# Reading an Interface: A Nanobody Against an MIP18 Family-Like Protein

The target is the MIP18 family-like domain-containing protein from Companilactobacillus.

Target sequence: MDKQIDVADQRAGDIMCALQSVVDPELGVDVVNLGMIYGVEIKDNVCEITMTLTHMWCPVSDYLKVAIDKAAISVEGIDRCNIKLVWEPKWTVDKMSRVARIAMNLE

Starting design, a nanobody numbered sequentially along its chain: EVQLVESGGGLVQAGGSLRLSCVASGINLQYHRMAWYRQPPGNERDWVATIFLTNINYADSVKGRFTVSRDNAKNTLYLQMNSLEPEDTATYYCWDYANQIWGQGTLVTVSS

All structures here are computed, and the effect of each sequence change is inferred from how a structure prediction model scores the interface, not from any measurement.

## Trial 1

What happens when the parent sequence takes Tyr31→Gly in CDR1 and Asn57→Asp in CDR2?

Predicted affinity decreases sharply, so the parent sequence stays. The binder's Tyr31 packs on target residues Ala12, Gly13 and Met16, and its backbone hydrogen-bonds with that of Val40. Asn57 hydrogen-bonds to the backbone of Asp94. With both mutations, the model no longer places the binder reliably. Glycine has no side chain to pack, and Asp57 probably sets a negative charge near the target's acidic Asp94.

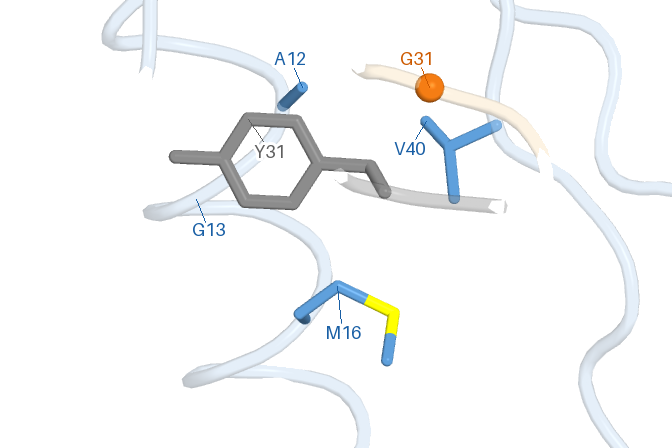
Tyr31→Gly, with the old side chain in gray, the new residue in orange and target residues Ala12, Gly13, Met16 and Val40 in blue. Throughout, dashed lines are the polar contacts of just the one model drawn; some don't hold up in repeat predictions, and the text doesn't count them.

## Trial 2

How does the parent sequence respond to His32→Arg and Arg33→Val in CDR1, together with Asn57→Arg in CDR2?

Predicted affinity again decreases sharply, and none of the three is kept. In the parent sequence, His32 packs on the target's Gly39 and hydrogen-bonds to Glu41, Arg33 packs on Tyr38 and hydrogen-bonds to the backbone of Lys95, and Asn57 holds the backbone of Asp94. The variant has no dependable pose to compare. Valine is much shorter than arginine, so it may reach less of Tyr38, but the mutations are not separated.

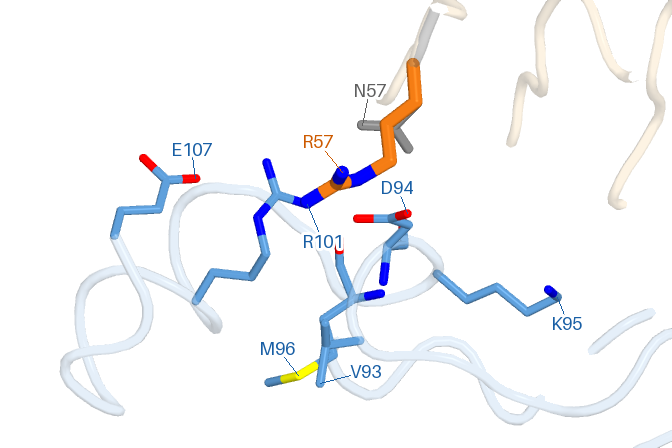
Asn57→Arg, laid onto the earlier design's pose, near target residues Asp94, Lys95, Arg101 and Glu107.

## Trial 3

Can Arg33→Phe in CDR1, Phe52→Asp in CDR2 and Tyr97→Leu in CDR3 improve the parent sequence together?

No: predicted affinity decreases sharply and the parent sequence is unchanged. Phe52 normally packs on the target's Met16 and Ile37, while Tyr97 packs on Tyr38, Pro89 and Lys95. The model loses its grip on the binding arrangement once all three change. Asp52 would bring a charge to a greasy patch, a likely handicap, though the trial cannot assign blame.

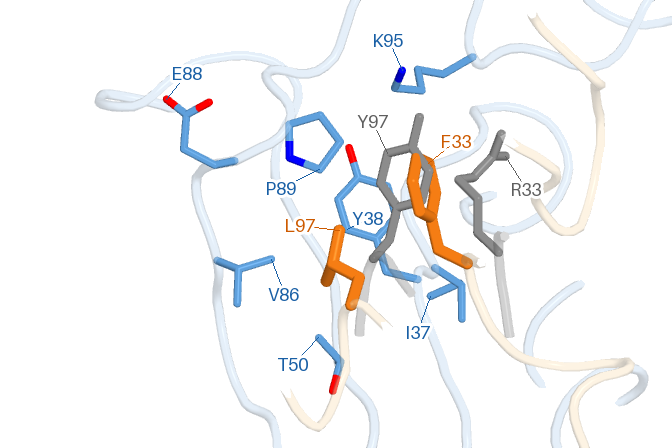
Tyr97→Leu and Arg33→Phe, near target residues Tyr38, Pro89 and Lys95.

## Trial 4

What do two lysines do, with Asn57→Lys in CDR2 and Asn99→Lys in CDR3?

Predicted affinity increases, and both mutations carry forward. Lys57 exchanges a hydrogen bond to the backbone of the target's Asp94 for a salt bridge with that residue's side chain. Asn99 has no steady partner, whereas Lys99 forms a salt bridge with Glu41. A backbone hydrogen bond from the binder's Asn28 to Glu41 disappears. Positive charges facing acidic residues plausibly help, but the pair's shares are unknown.

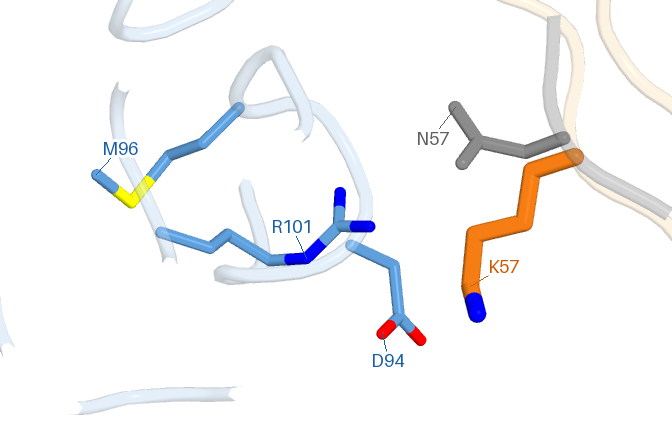
Asn57→Lys, near target residues Asp94, Met96 and Arg101.

## Trial 5

With both lysines in the parent sequence, what follows from Asn55→Arg in CDR2 and Ala98→Tyr in CDR3?

Predicted affinity decreases sharply, and the parent sequence holds. Asn55 packs on the target's Ser97, and the small Ala98 sits against Tyr38 and Thr50. Neither replacement comes with a trustworthy pose. Tyrosine is far bulkier than alanine, so crowding at position 98 is a reasonable suspicion, not a demonstrated cause.

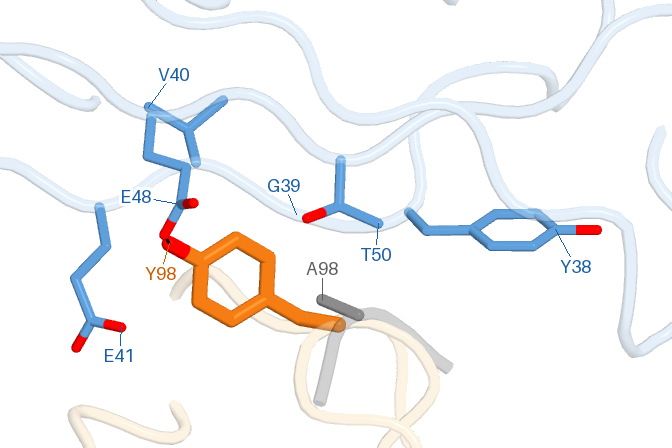
Ala98→Tyr, near target residues Tyr38, Gly39, Glu41 and Thr50.

## Trial 6

Does the interface tolerate Tyr31→Ile and Arg33→Tyr in CDR1, with Asn55→Glu in CDR2?

It does not appear to: predicted affinity decreases sharply, leaving the parent sequence in place. Tyr31 covers the target's Ala12, Gly13 and Met16, Arg33 packs on Tyr38 and Lys95, and Asn55 touches Ser97. The altered binder has no settled position in the model. Isoleucine is greasy but lacks tyrosine's broad ring, which may leave the helix around Met16 less well covered.

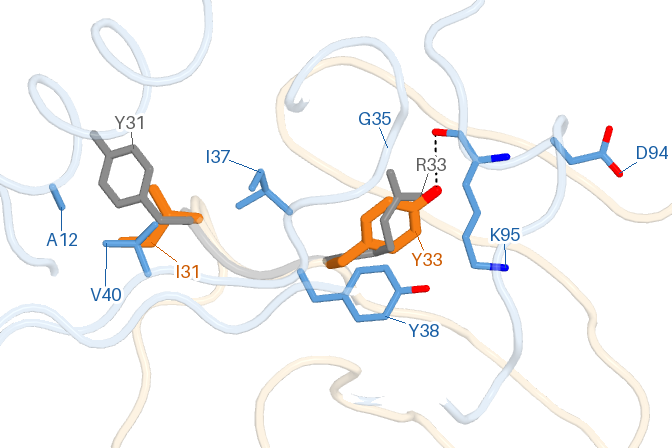
Tyr31→Ile and Arg33→Tyr, near target residues Ala12, Tyr38, Val40 and Lys95.

## Trial 7

What if only CDR1 changes, through His32→Arg and Arg33→Asn?

Predicted affinity decreases sharply, and the parent sequence survives. His32 hydrogen-bonds to the target's Glu41, and Arg33 spans Tyr38 and Lys95. The model offers no firm replacement for these contacts. By charge, Arg32 should suit Glu41, so the short, polar Asn33 is perhaps the weaker choice, although the two are never tested apart.

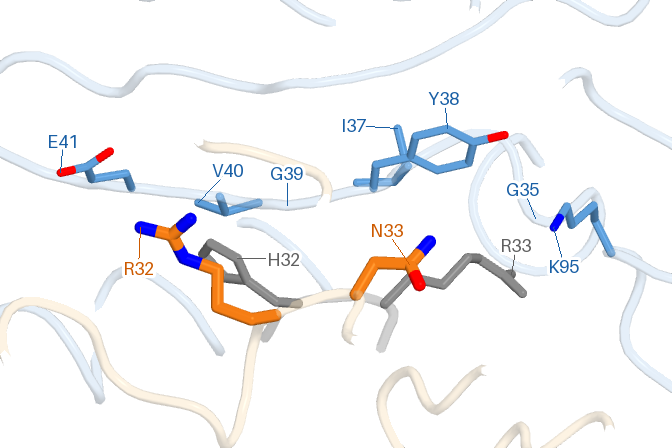
Arg33→Asn and His32→Arg, near target residues Tyr38, Gly39, Glu41 and Lys95.

## Trial 8

How does the parent sequence fare with Phe52→Leu and Asn55→Val in CDR2 and Tyr97→Glu in CDR3?

Predicted affinity decreases sharply, so nothing carries over. Phe52 packs on the target's Met16 and Ile37, Asn55 on Ser97, and Tyr97 on Tyr38, Pro89 and Lys95. The variant's pose is too uncertain to read. Glu97 could in principle pair with Lys95, but it has no ring to lay against Tyr38 and Pro89, which may matter more.

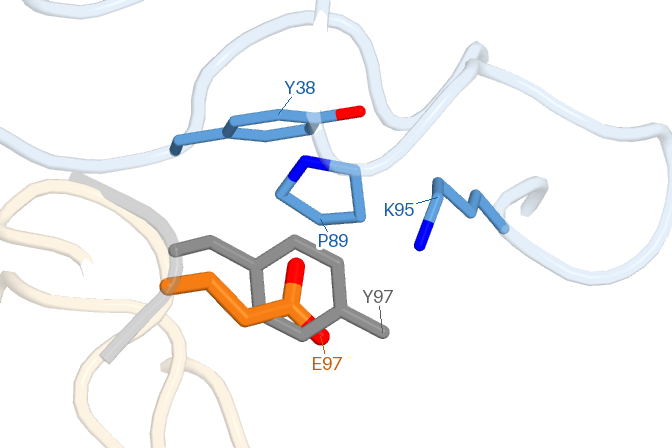
Tyr97→Glu, near target residues Tyr38, Pro89 and Lys95.

## Trial 9

Can CDR2 absorb Phe52→Ile, Leu53→Arg and Lys57→Arg at once?

Predicted affinity decreases, though less drastically than in the trials above that fail, and the parent sequence stays. The pose remains readable. Ile52 keeps the target's Met16 but loses Ile37, and Arg53 still packs on Met16. Arg57 forms salt bridges with Asp94 and Glu107, yet it also lies close to Arg101. That like-charge contact may offset the new pairing, and the binder's Tyr31 loses Met16 as well.

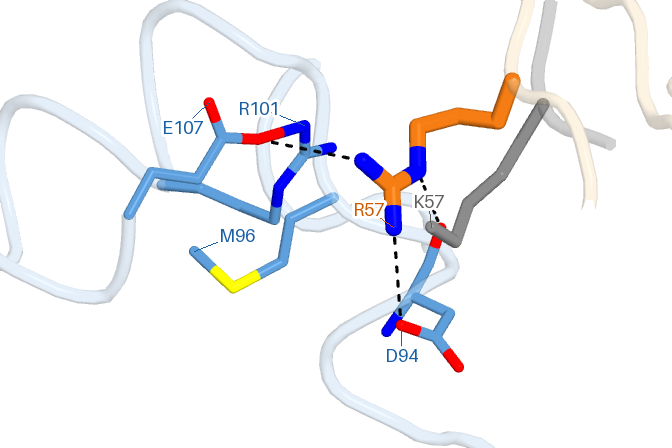
Lys57→Arg, near target residues Asp94, Met96, Arg101 and Glu107.

## Trial 10

What do Phe52→Leu in CDR2 and Trp95→Phe in CDR3 do to the parent sequence?

Predicted affinity decreases, and neither mutation is kept. Leu52 holds on to the target's Met16 but not Ile37. Phe95 packs on Pro89, where Trp95 made only fleeting contact. Elsewhere on the binder, Tyr31 loses Met16, His32 loses Gly39 and Arg33 loses Lys95. Leucine's smaller, ring-free side chain probably fills the pocket less well than phenylalanine.

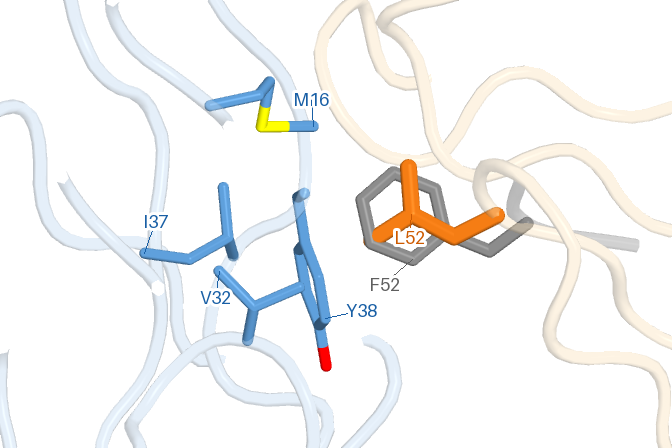
Phe52→Leu, near target residues Met16, Val32, Ile37 and Tyr38.

## Trial 11

Is there a gain from Arg33→Lys in CDR1 with Tyr97→Glu and Gln100→Glu in CDR3?

Predicted affinity decreases sharply, and the parent sequence remains. Arg33 and Tyr97 both pack on the target's Tyr38 and Lys95, while Gln100 packs on Val86 and hydrogen-bonds to the backbone of Glu88. No reliable interface survives the triple change. Glu100 would put a negative charge near acidic Glu88, one plausible cost among several.

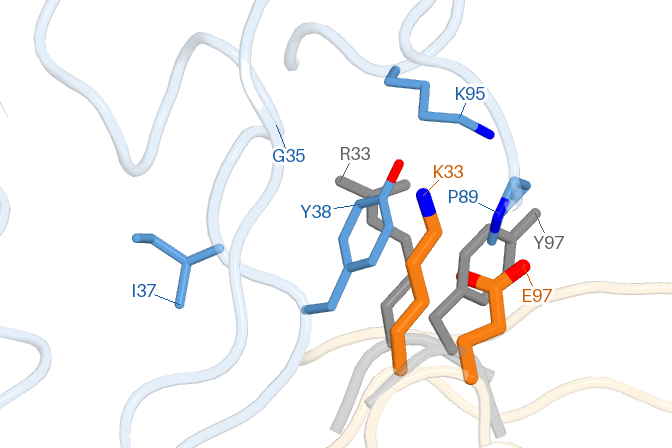
Arg33→Lys and Tyr97→Glu, near target residues Tyr38, Pro89 and Lys95.

## Trial 12

What comes of Asn55→Arg in CDR2 alongside Tyr97→Asn in CDR3?

Predicted affinity decreases sharply, with no change to the parent sequence. Asn55 packs on the target's Ser97, and Tyr97 on Tyr38, Pro89 and Lys95. The model cannot settle on how the variant docks. Asparagine is small and has no ring, so it likely leaves much of Tyr97's surface uncovered, though Arg55 may contribute.

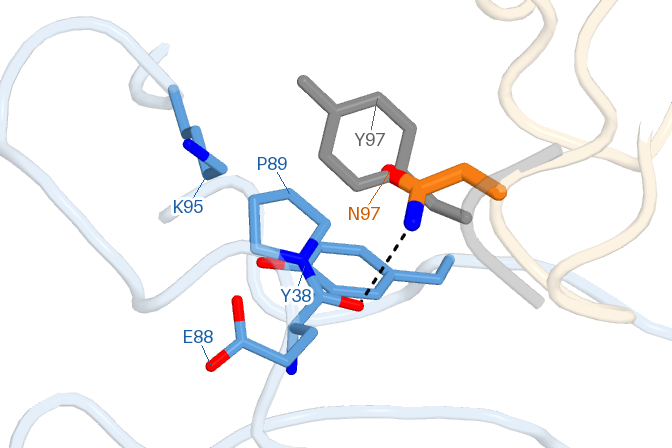
Tyr97→Asn, near target residues Tyr38, Glu88, Pro89 and Lys95.

## Trial 13

What if CDR2 takes Ile56→Thr and Lys57→Asn, the second undoing an earlier mutation?

Predicted affinity increases, and both changes join the parent sequence, which keeps Lys99. Asn57 gives up the salt bridge with the target's Asp94 and returns to hydrogen-bonding with its backbone. Position 56 has no steady target contact before or after. His32 also loses Gly39, and Ala98 loses Tyr38. On contacts alone this looks like a loss, so they do not explain the gain.

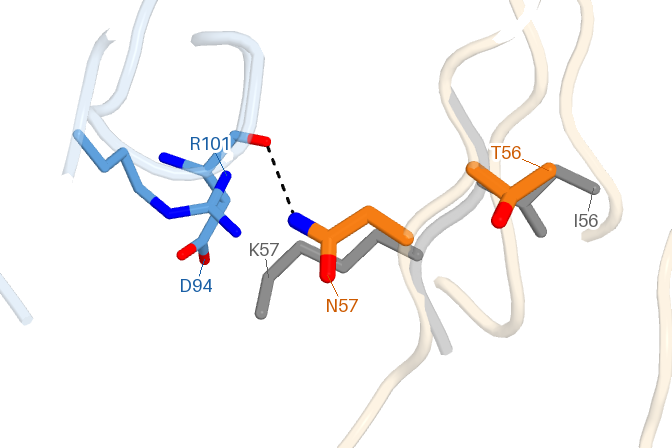
Lys57→Asn and Ile56→Thr, near target residues Asp94 and Arg101.

## Trial 14

Does Arg33→Ile in CDR1 work with Asn55→Tyr in CDR2?

Predicted affinity decreases sharply, and the parent sequence is retained. Arg33 packs on the target's Tyr38 and Lys95 and hydrogen-bonds to the Lys95 backbone. Asn55 rests on Ser97. The computed pose becomes unreliable. Isoleucine is shorter than arginine and may cover less of Tyr38 and Lys95, but the larger Tyr55 could equally be at fault.

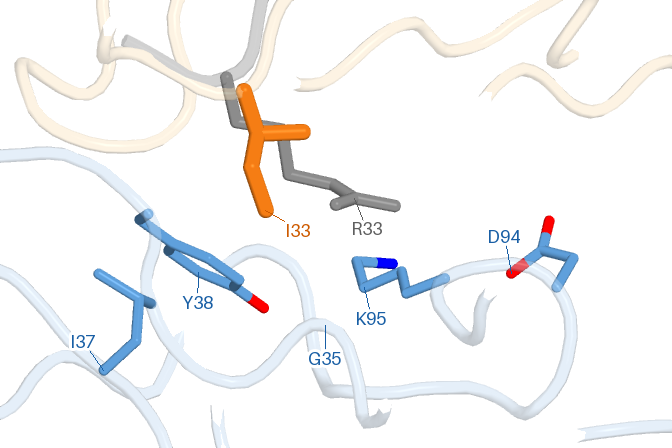
Arg33→Ile, near target residues Ile37, Tyr38, Asp94 and Lys95.

## Trial 15

How does the parent sequence take Arg33→Phe and Met34→Ile in CDR1, with Leu53→Asn in CDR2?

Predicted affinity increases, and all three mutations are adopted. Phe33 loses the side-chain hydrogen bond to the target's Lys95 backbone but still packs on Tyr38 and Lys95. Position 34 has no steady contact either way, and Asn53 merely grazes Met16 and Gln20. The binder's Trp47 now packs on Asp94, and Asn57 adds hydrogen bonds to the Met96 backbone and to Arg101. An uncharged ring may suit the space beside Lys95 better than arginine, but the credit is shared.

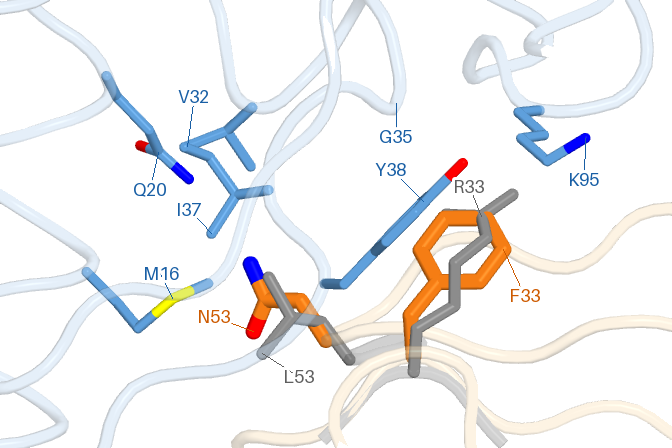
Arg33→Phe and Leu53→Asn, near target residues Met16, Gln20, Tyr38 and Lys95.

## Trial 16

What follows from Asn57→Leu in CDR2 and Tyr97→Phe in CDR3?

Predicted affinity decreases sharply, and the parent sequence stands. Phe97 keeps Tyr97's packing on the target's Tyr38, Pro89 and Lys95. Leu57 packs on Lys95 but loses the hydrogen bonds to Arg101 and to the backbones of Asp94 and Met96. Phe52 moves off Met16 and Ile37 onto Ser97. A nonpolar side chain at 57 cannot replace those polar links, which probably hurts, though losing Tyr97's hydroxyl may too.

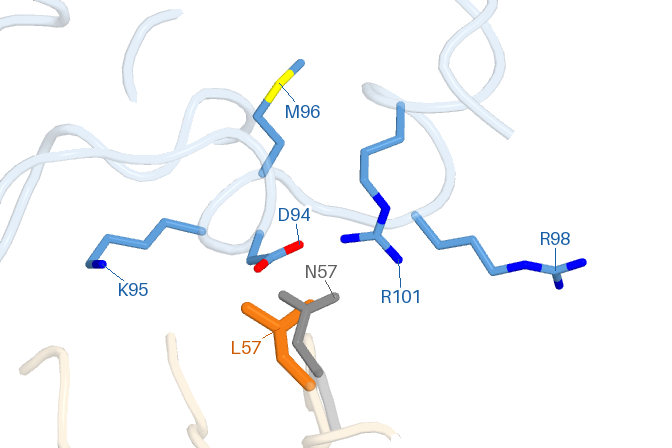
Asn57→Leu, near target residues Asp94, Lys95, Met96 and Arg101.

## Trial 17

Would a larger ring help, with Phe52→Trp in CDR2 and Tyr97→Ile in CDR3?

Predicted affinity decreases sharply, and the parent sequence does not move. Trp52 keeps the target's Met16 and Ile37 and even gains a hydrogen bond to the Val32 backbone. Ile97 still packs on Tyr38 and Pro89 but loses Lys95. Replacing an aromatic ring at 97 may matter, yet these modest contact changes do not account for so large a drop.

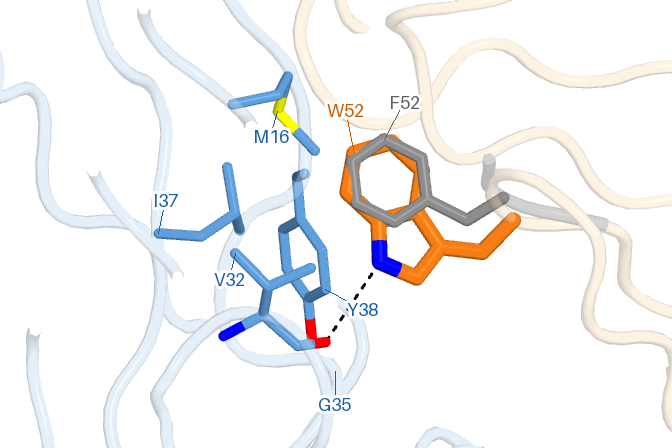
Phe52→Trp, near target residues Met16, Val32, Ile37 and Tyr38.

## Trial 18

Can CDR1 accept Tyr31→His while CDR3 takes Tyr97→Asn?

Predicted affinity decreases sharply, and both mutations are dropped. Tyr31 packs on the target's Ala12, Gly13 and Met16, and Tyr97 on Tyr38, Pro89 and Lys95. The model finds no dependable pose without them. Both replacements are smaller and less greasy than tyrosine, so weaker packing at two sites is a fair inference.

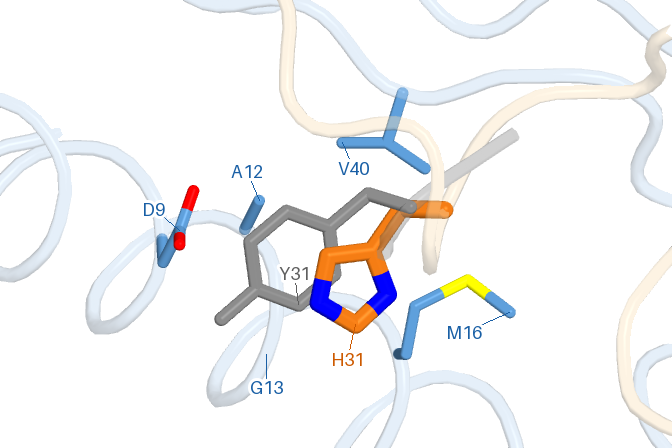
Tyr31→His, near target residues Ala12, Gly13, Met16 and Val40.

## What this target wants from a binder

The best design is the parent sequence set in Trial 15. It differs from the start by Arg33→Phe, Met34→Ile, Leu53→Asn, Ile56→Thr and Asn99→Lys, and its predicted affinity is far higher.

Final sequence: EVQLVESGGGLVQAGGSLRLSCVASGINLQYHFIAWYRQPPGNERDWVATIFNTNTNYADSVKGRFTVSRDNAKNTLYLQMNSLEPEDTATYYCWDYAKQIWGQGTLVTVSS

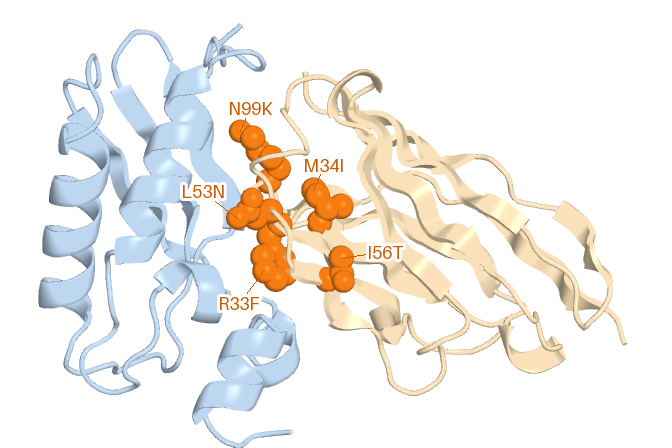
The whole final complex, with the target in pale blue, the binder in pale orange and the side chains that differ from the start as orange spheres.

The predictions favor aromatic side chains at the core of the interface. Tyr31 covers the target's Ala12, Gly13 and Met16, Phe52 reaches Met16 and Ile37, and Tyr97 packs on Tyr38, Pro89 and Lys95. Every replacement tried at these positions accompanies a decrease, including Phe97 and Trp52, which keep most or all of the local packing. Since each was tested with other mutations, the pattern is suggestive, not proof.

At position 33, phenylalanine is part of a gain, whereas valine, tyrosine, asparagine, lysine and isoleucine appear only in failures. Phenylalanine fails too when Asp52 and Leu97 accompany it, so its surroundings matter.

Around the rim, polar partners are favored. Lys99 offers a positive charge to Glu41, near His32, and Asn57 hydrogen-bonds around Asp94. Lysine at 57 also appears in a gain, but the later return to asparagine comes with another, so a salt bridge there seems unnecessary. Asp57, Arg57 and Leu57 all accompany decreases.

Small or modest residues look safest at Ala98 and Asn55, and Gln100 is best left neutral beside Glu88. The predictions advise against charge in the greasy patch at Phe52, against loss of the rings at 31 and 97, and against judging a mutation by its contacts alone.